Mutating a minibinder against a DMP19 domain protein

The starting design is a helical minibinder of 63 residues, resting its first and third helices on a largely helical surface of the target, a DNA mimic protein DMP19 C-terminal domain-containing protein from Actinomycetes. All structures and binding outcomes here are predictions, with no measurements behind them.

Target: MWTGYSAFGEADRSGLPVGQQRLYAVLDLRQEVNSGGFDSYFRYWGGDTAEIALDALPGLLGDEWAGLLRDAMSLMGTPYPRASDDRAAMLDAGDFDDAFAALDDRLYRLEAVDDVDGRLTAHSY

Starting design: MLSPHEQFRRRLYEYRARLEAAPPDSPEWRELAAEIARLIAEAPDPAERRNLRRFAKRWLGRP

On the binder's first helix, His5, Arg9 and Tyr13 gather around target Gln31 and Glu32. On its third, Asn51 and Phe55 cover target Gly36 and Ser35, while Arg50 and Arg54 reach an acidic patch formed by target Asp97, Asp104 and Asp105. Further along, binder Arg58 and Trp59 hydrogen-bond to target Asn34.

1. The pair p.Arg50His + p.Asn51Tyr is predicted to destabilize the complex severely. Binder Arg50 has a salt bridge to target Asp97, and binder Asn51 lies against target Gly36; the variant cannot be placed reliably. Lost charge or added bulk could be responsible.

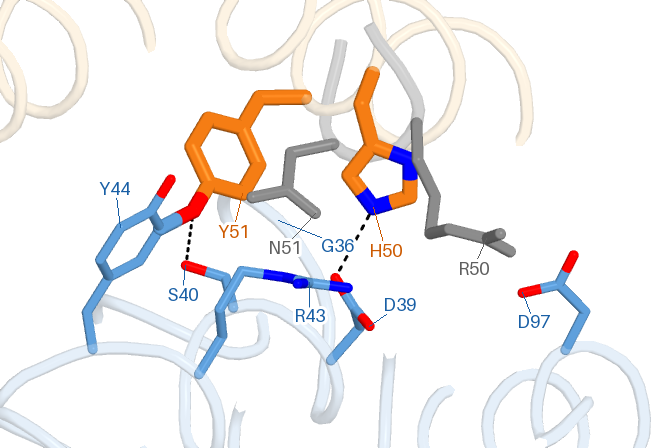
Binder p.Arg50His + p.Asn51Tyr, with old side chains gray, new ones orange, and target residues including Gly36, Asp39 and Asp97 blue. Here and below, any dashes link polar atoms that lie close in one sampled model; a bond that most other predictions lack is treated as absent in the text.

2. With p.Asn51His + p.Arg58Phe, predicted affinity is much lower. Binder Arg58 hydrogen-bonds to target Asn34 and leans on target Tyr108, and phenylalanine cannot supply that bond. The new pose is uncertain, however, and this step does not separate the mutations.

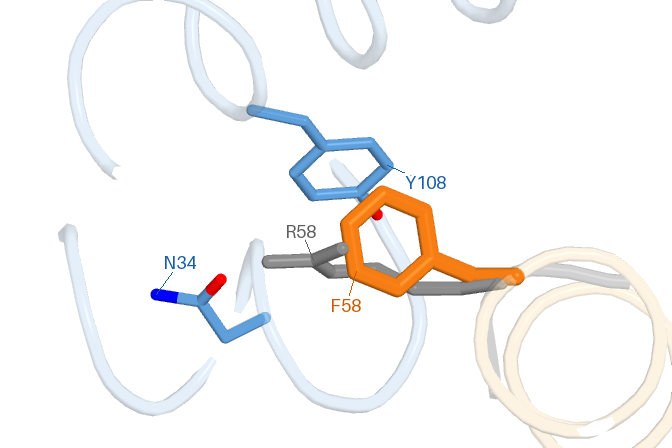
Binder p.Arg58Phe, overlaid on the earlier pose beside target Asn34 and Tyr108.

3. The combination p.Arg9His + p.Arg58Tyr is far inferior by the score. Binder Arg9 lies across target Gln31, Glu32 and Trp45, pairing its charge with Glu32. Rings may fit poorly in place of either flexible arginine, though no dependable pose shows how.

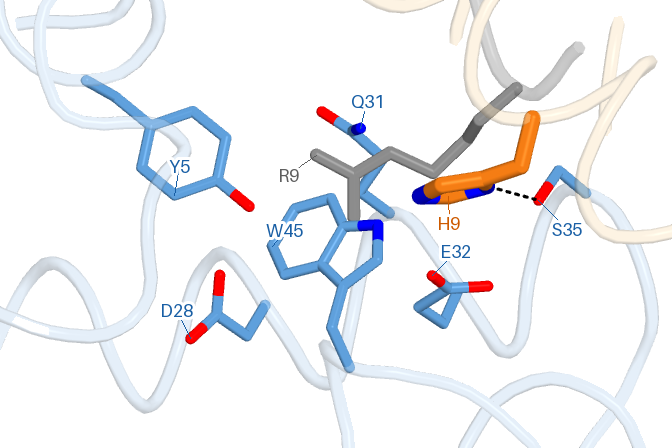
Binder p.Arg9His among target Gln31, Glu32 and Trp45.

4. Alone, p.Arg9Asn lowers predicted affinity. Its contacts are unresolved, but a short, polar amide probably cannot reproduce the packing of arginine's long stem against target Gln31 and Glu32.

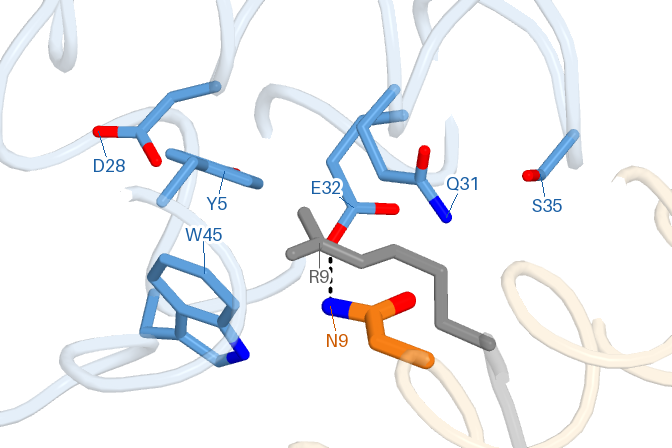
Binder p.Arg9Asn with target Tyr5, Gln31, Glu32 and Trp45.

5. Together, p.Glu6Thr + p.Arg9Asn are inferior to the running best by the score. Binder Glu6 only grazes target Gly9, Glu10 and Trp45. Threonine there does not rescue the asparagine, and the placement remains doubtful.

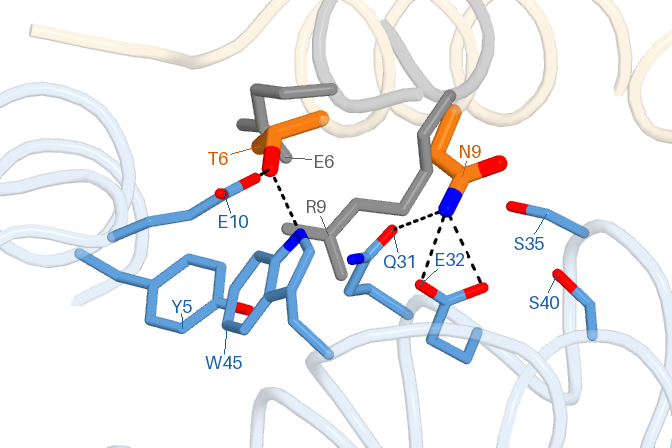
Binder p.Glu6Thr + p.Arg9Asn near target Glu10, Glu32 and Trp45.

6. For p.Arg9Trp + p.Ala47Leu, predicted affinity is far lower. Binder Ala47 sits against target Arg43, so leucine could crowd that spot, as tryptophan could near target Glu32. Without a trustworthy pose, both remain conjecture.

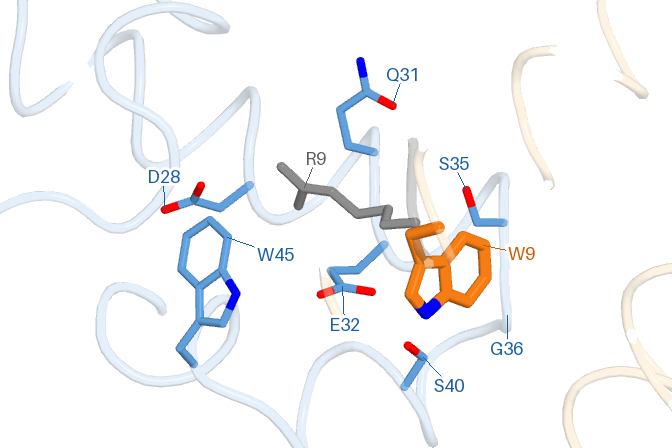
Binder p.Arg9Trp, superimposed on the earlier pose near target Gln31, Glu32 and Trp45.

7. By itself, p.Asn51His is predicted to stabilize the complex greatly. Where asparagine simply rests on target Gly36, histidine fits against target Ser35, Gly36 and Ser40, hydrogen-bonding to the serines and the glycine backbone. A compact ring that both donates and accepts hydrogen bonds seems well suited to these small residues. Binder Arg9 and Tyr13 also gain contact with target Ser35, while Arg9 leaves target Tyr5 and Trp45. This becomes the running best, and points to phenylalanine as the likely problem in step 2.

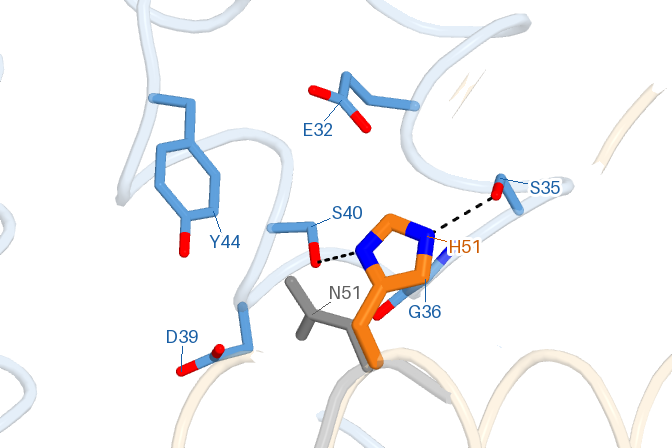
Binder p.Asn51His beside target Ser35, Gly36 and Ser40.

8. The mutation p.Arg54Gly sharply lowers predicted affinity. In the running best, binder Arg54 covers target Gly36 and forms salt bridges with target Asp97 and Asp104. Glycine offers neither reach nor charge and may also loosen the helix; no convincing pose remains.

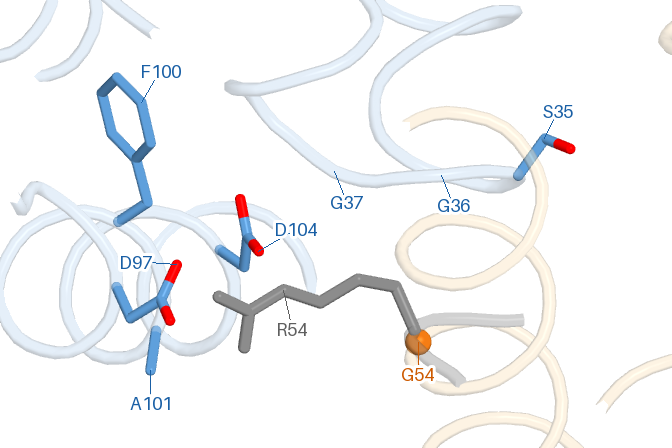
Binder p.Arg54Gly, laid onto the earlier pose with target Gly36, Asp97 and Asp104.

9. By the score, p.Leu2Glu + p.His51Tyr is markedly inferior. Tyrosine still touches target Ser35, Gly36 and Ser40 but makes none of histidine's hydrogen bonds, and binder Arg9 and Tyr13 slip off target Ser35. Binder position 2 gives up only a glancing contact with target Glu10, so tyrosine is the likelier cause, although it is not isolated.

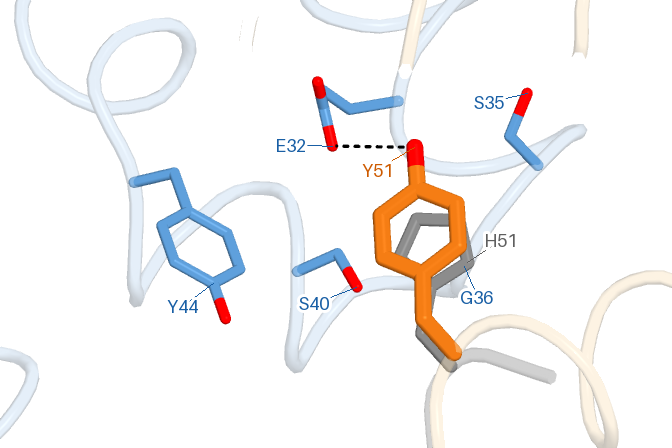
Binder p.His51Tyr against target Ser35, Gly36 and Ser40.

10. On its own, p.Arg58Trp is predicted to destabilize the complex strongly. The variant has no reliable placement, which suggests that a large aromatic ring cannot replace arginine's combination of a polar tip for target Asn34 and a flexible chain beside target Tyr108.

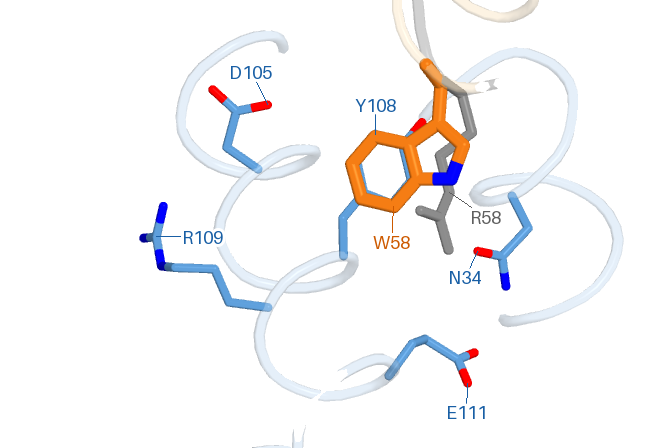
Binder p.Arg58Trp, overlaid on the earlier pose near target Asn34, Asp105 and Tyr108.

11. With p.Met1Gly + p.Arg16Ala, predicted affinity is higher, and both mutations join the running best. Neither position holds a lasting target contact before or after. Binder Tyr13 gains packing on target Asn34 and a hydrogen bond to the backbone of target Ser35, so the benefit may be indirect; it cannot be assigned to either mutation.

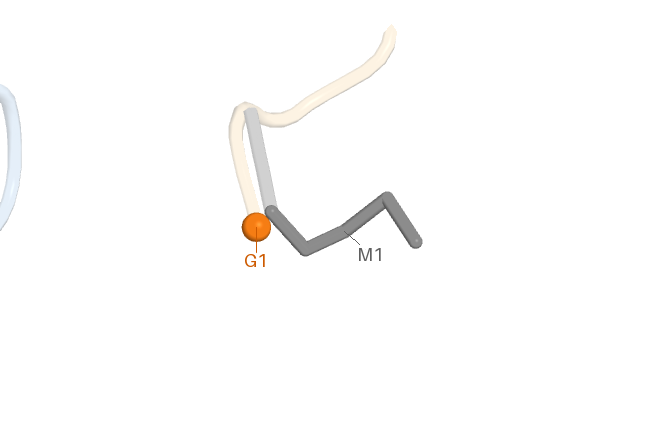
Binder p.Met1Gly, with no target residue near enough to draw.

12. The pair p.Leu2Arg + p.His51Tyr is much inferior by the score. Binder position 2 stays off the target. Tyrosine keeps a hydrogen bond to target Ser35 but loses those to target Ser40 and Gly36, while binder Ser3 and His5 lose theirs to target Glu10 and Glu32, respectively. As in step 9, the larger ring may be displacing the first helix.

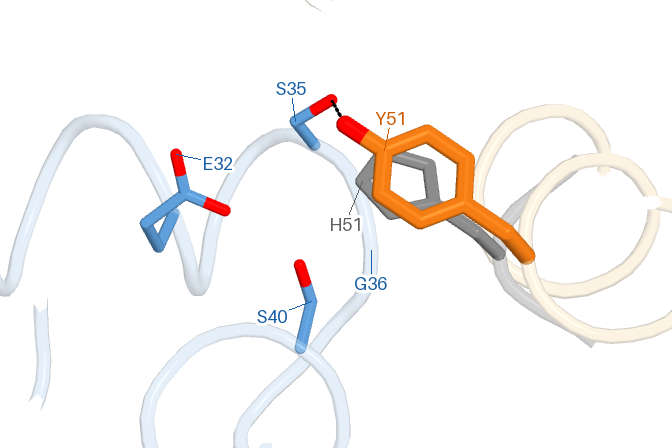
Binder p.His51Tyr with target Glu32, Ser35, Gly36 and Ser40.

13. After p.Leu12His + p.Arg58Val, predicted affinity is far lower. Binder Leu12 merely brushes target Ser35, whereas binder Arg58 engages target Asn34 and Tyr108. Short, branched valine is unlikely to span that site, but the pose is uncertain and histidine may contribute too.

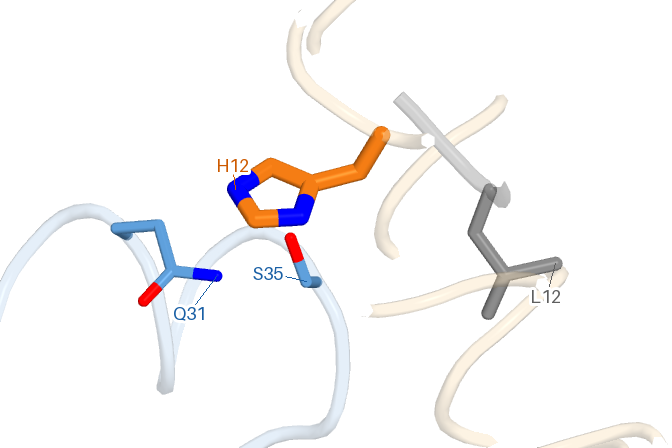
Binder p.Leu12His near target Gln31 and Ser35.

14. The combination p.Arg9Leu + p.Lys57His is predicted to stabilize the complex substantially and becomes the running best. Leucine keeps the packing on target Gln31 and Glu32 without the salt bridge, and binder Glu6 now settles against target Trp45. At binder position 57, a salt bridge to target Asp105 becomes a hydrogen bond. Read alongside step 4, this suggests that aliphatic packing matters more than charge at binder position 9, though either mutation could supply the gain.

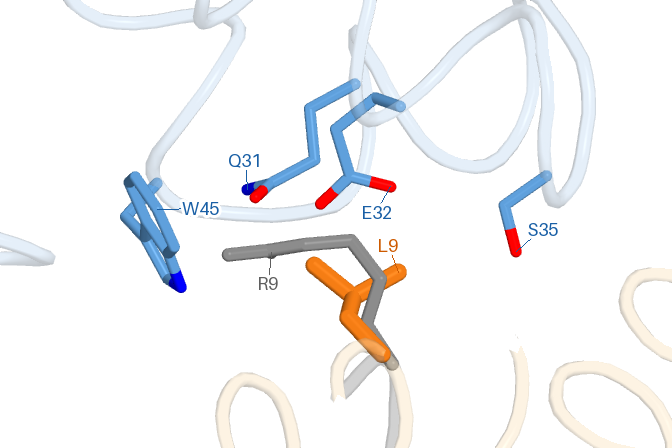
Binder p.Arg9Leu beside target Gln31, Glu32, Ser35 and Trp45.

15. For p.Glu6Met + p.Arg58Glu, predicted affinity is much lower. Binder Glu6 lies on target Gly9 and Trp45, close to the like charge of target Glu10. Methionine would relieve that repulsion but could disturb the packing, while glutamate at binder position 58 brings negative charge toward an acidic target. No settled pose distinguishes these effects.

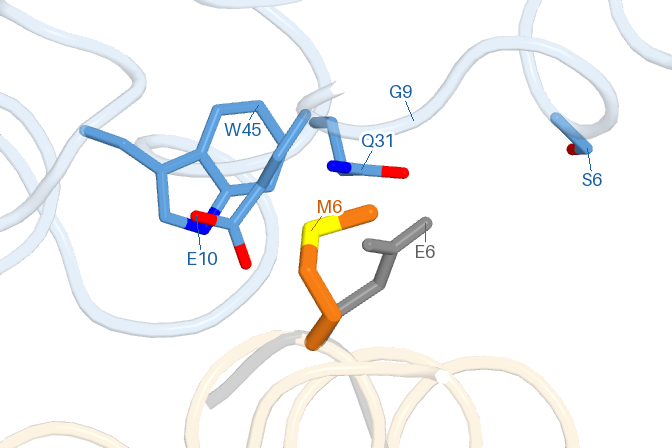
Binder p.Glu6Met, set onto the earlier pose with target Gly9, Glu10 and Trp45.

16. Together, p.His5Arg + p.Arg50Glu are predicted to destabilize the complex badly. Binder His5 hydrogen-bonds to target Glu32 and rests on target Tyr44, and binder Arg50 now pairs with target Asp39 and Asp97. Glutamate would probably repel those aspartates, but the variant's contacts are unknown and either change may matter.

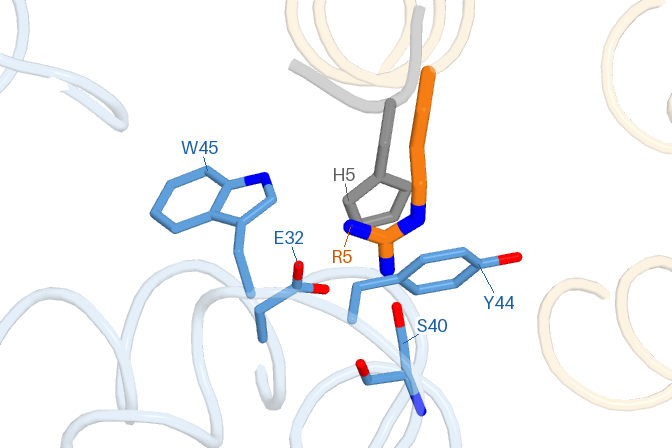
Binder p.His5Arg, superimposed on the earlier pose by target Glu32 and Tyr44.

17. The variant p.Leu9Phe + p.Arg58Val is far inferior by the score. Phenylalanine may be too broad for leucine's place on target Gln31 and Glu32, and valine again removes the side chain that bonds to target Asn34. The binder cannot be positioned with any certainty.

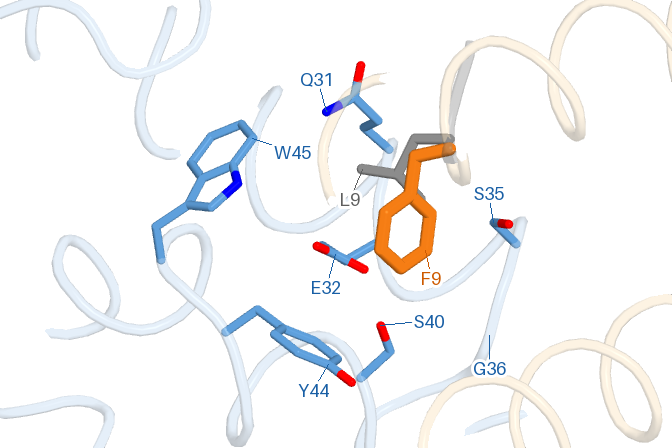
Binder p.Leu9Phe, overlaid on the earlier pose near target Gln31, Glu32 and Trp45.

18. The single mutation p.Glu35Arg lowers predicted affinity steeply. Binder Glu35 sits on the second helix with no persistent target contact, yet the variant lacks a dependable pose. The interface contacts do not explain this result.

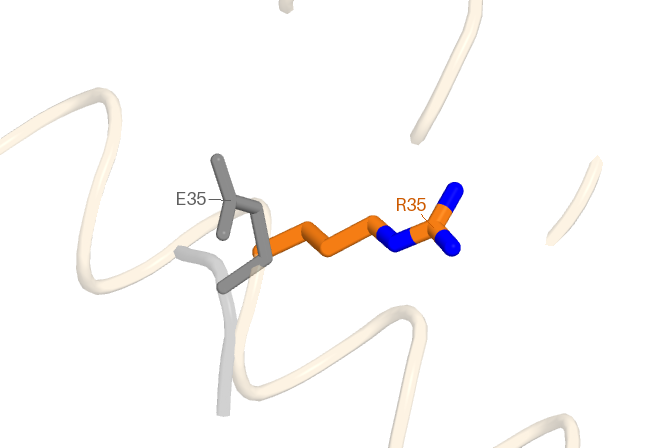
Binder p.Glu35Arg, laid onto the earlier pose, with no target residue within drawing range.

The best design overall comes from step 14 and carries p.Met1Gly + p.Arg9Leu + p.Arg16Ala + p.Asn51His + p.Lys57His. It is far superior to the start by the score, and its interface is confidently predicted.

Final design: GLSPHEQFLRRLYEYAARLEAAPPDSPEWRELAAEIARLIAEAPDPAERRHLRRFAHRWLGRP

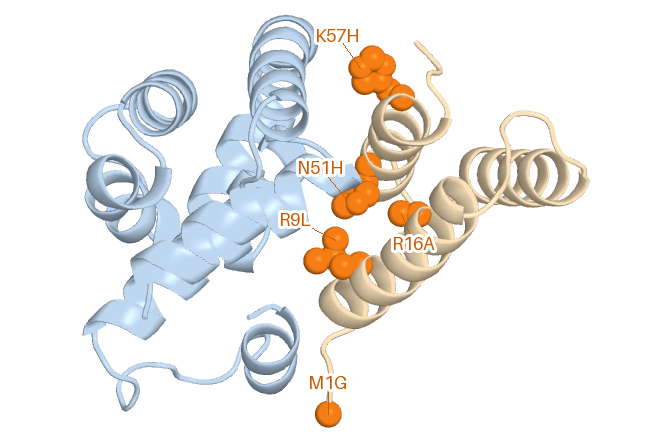
The final complex, with the target pale blue, the binder pale orange and side chains that differ from the start as orange spheres.

The predictions favor a binder centred on the target's Gln31 to Ser40 stretch. The clearest preference is histidine at binder position 51, hydrogen-bonding to target Ser35, Gly36 and Ser40. Around it they favor arginines at binder positions 50 and 54, facing the target's aspartates, and at 58, between target Asn34 and Tyr108. Single mutations support 54 and 58, while the case for 50 rests on paired changes.

On the first helix, the favored design places binder His5, an aliphatic Leu9 and Tyr13 around target Gln31 and Glu32, with the leucine supported only in company with binder His57. Binder Phe55 and Trp59 add contacts at target Ser35 and Asn34 but are untested.

The predictions disfavor glycine at binder position 54, tryptophan at 58, asparagine at 9 and arginine at 35, even though that last site lies off the interface. On the weaker evidence of paired mutations, they also argue against tyrosine at 51, aromatic rings at 9, and trading the arginines at 50 or 58 for neutral or acidic side chains.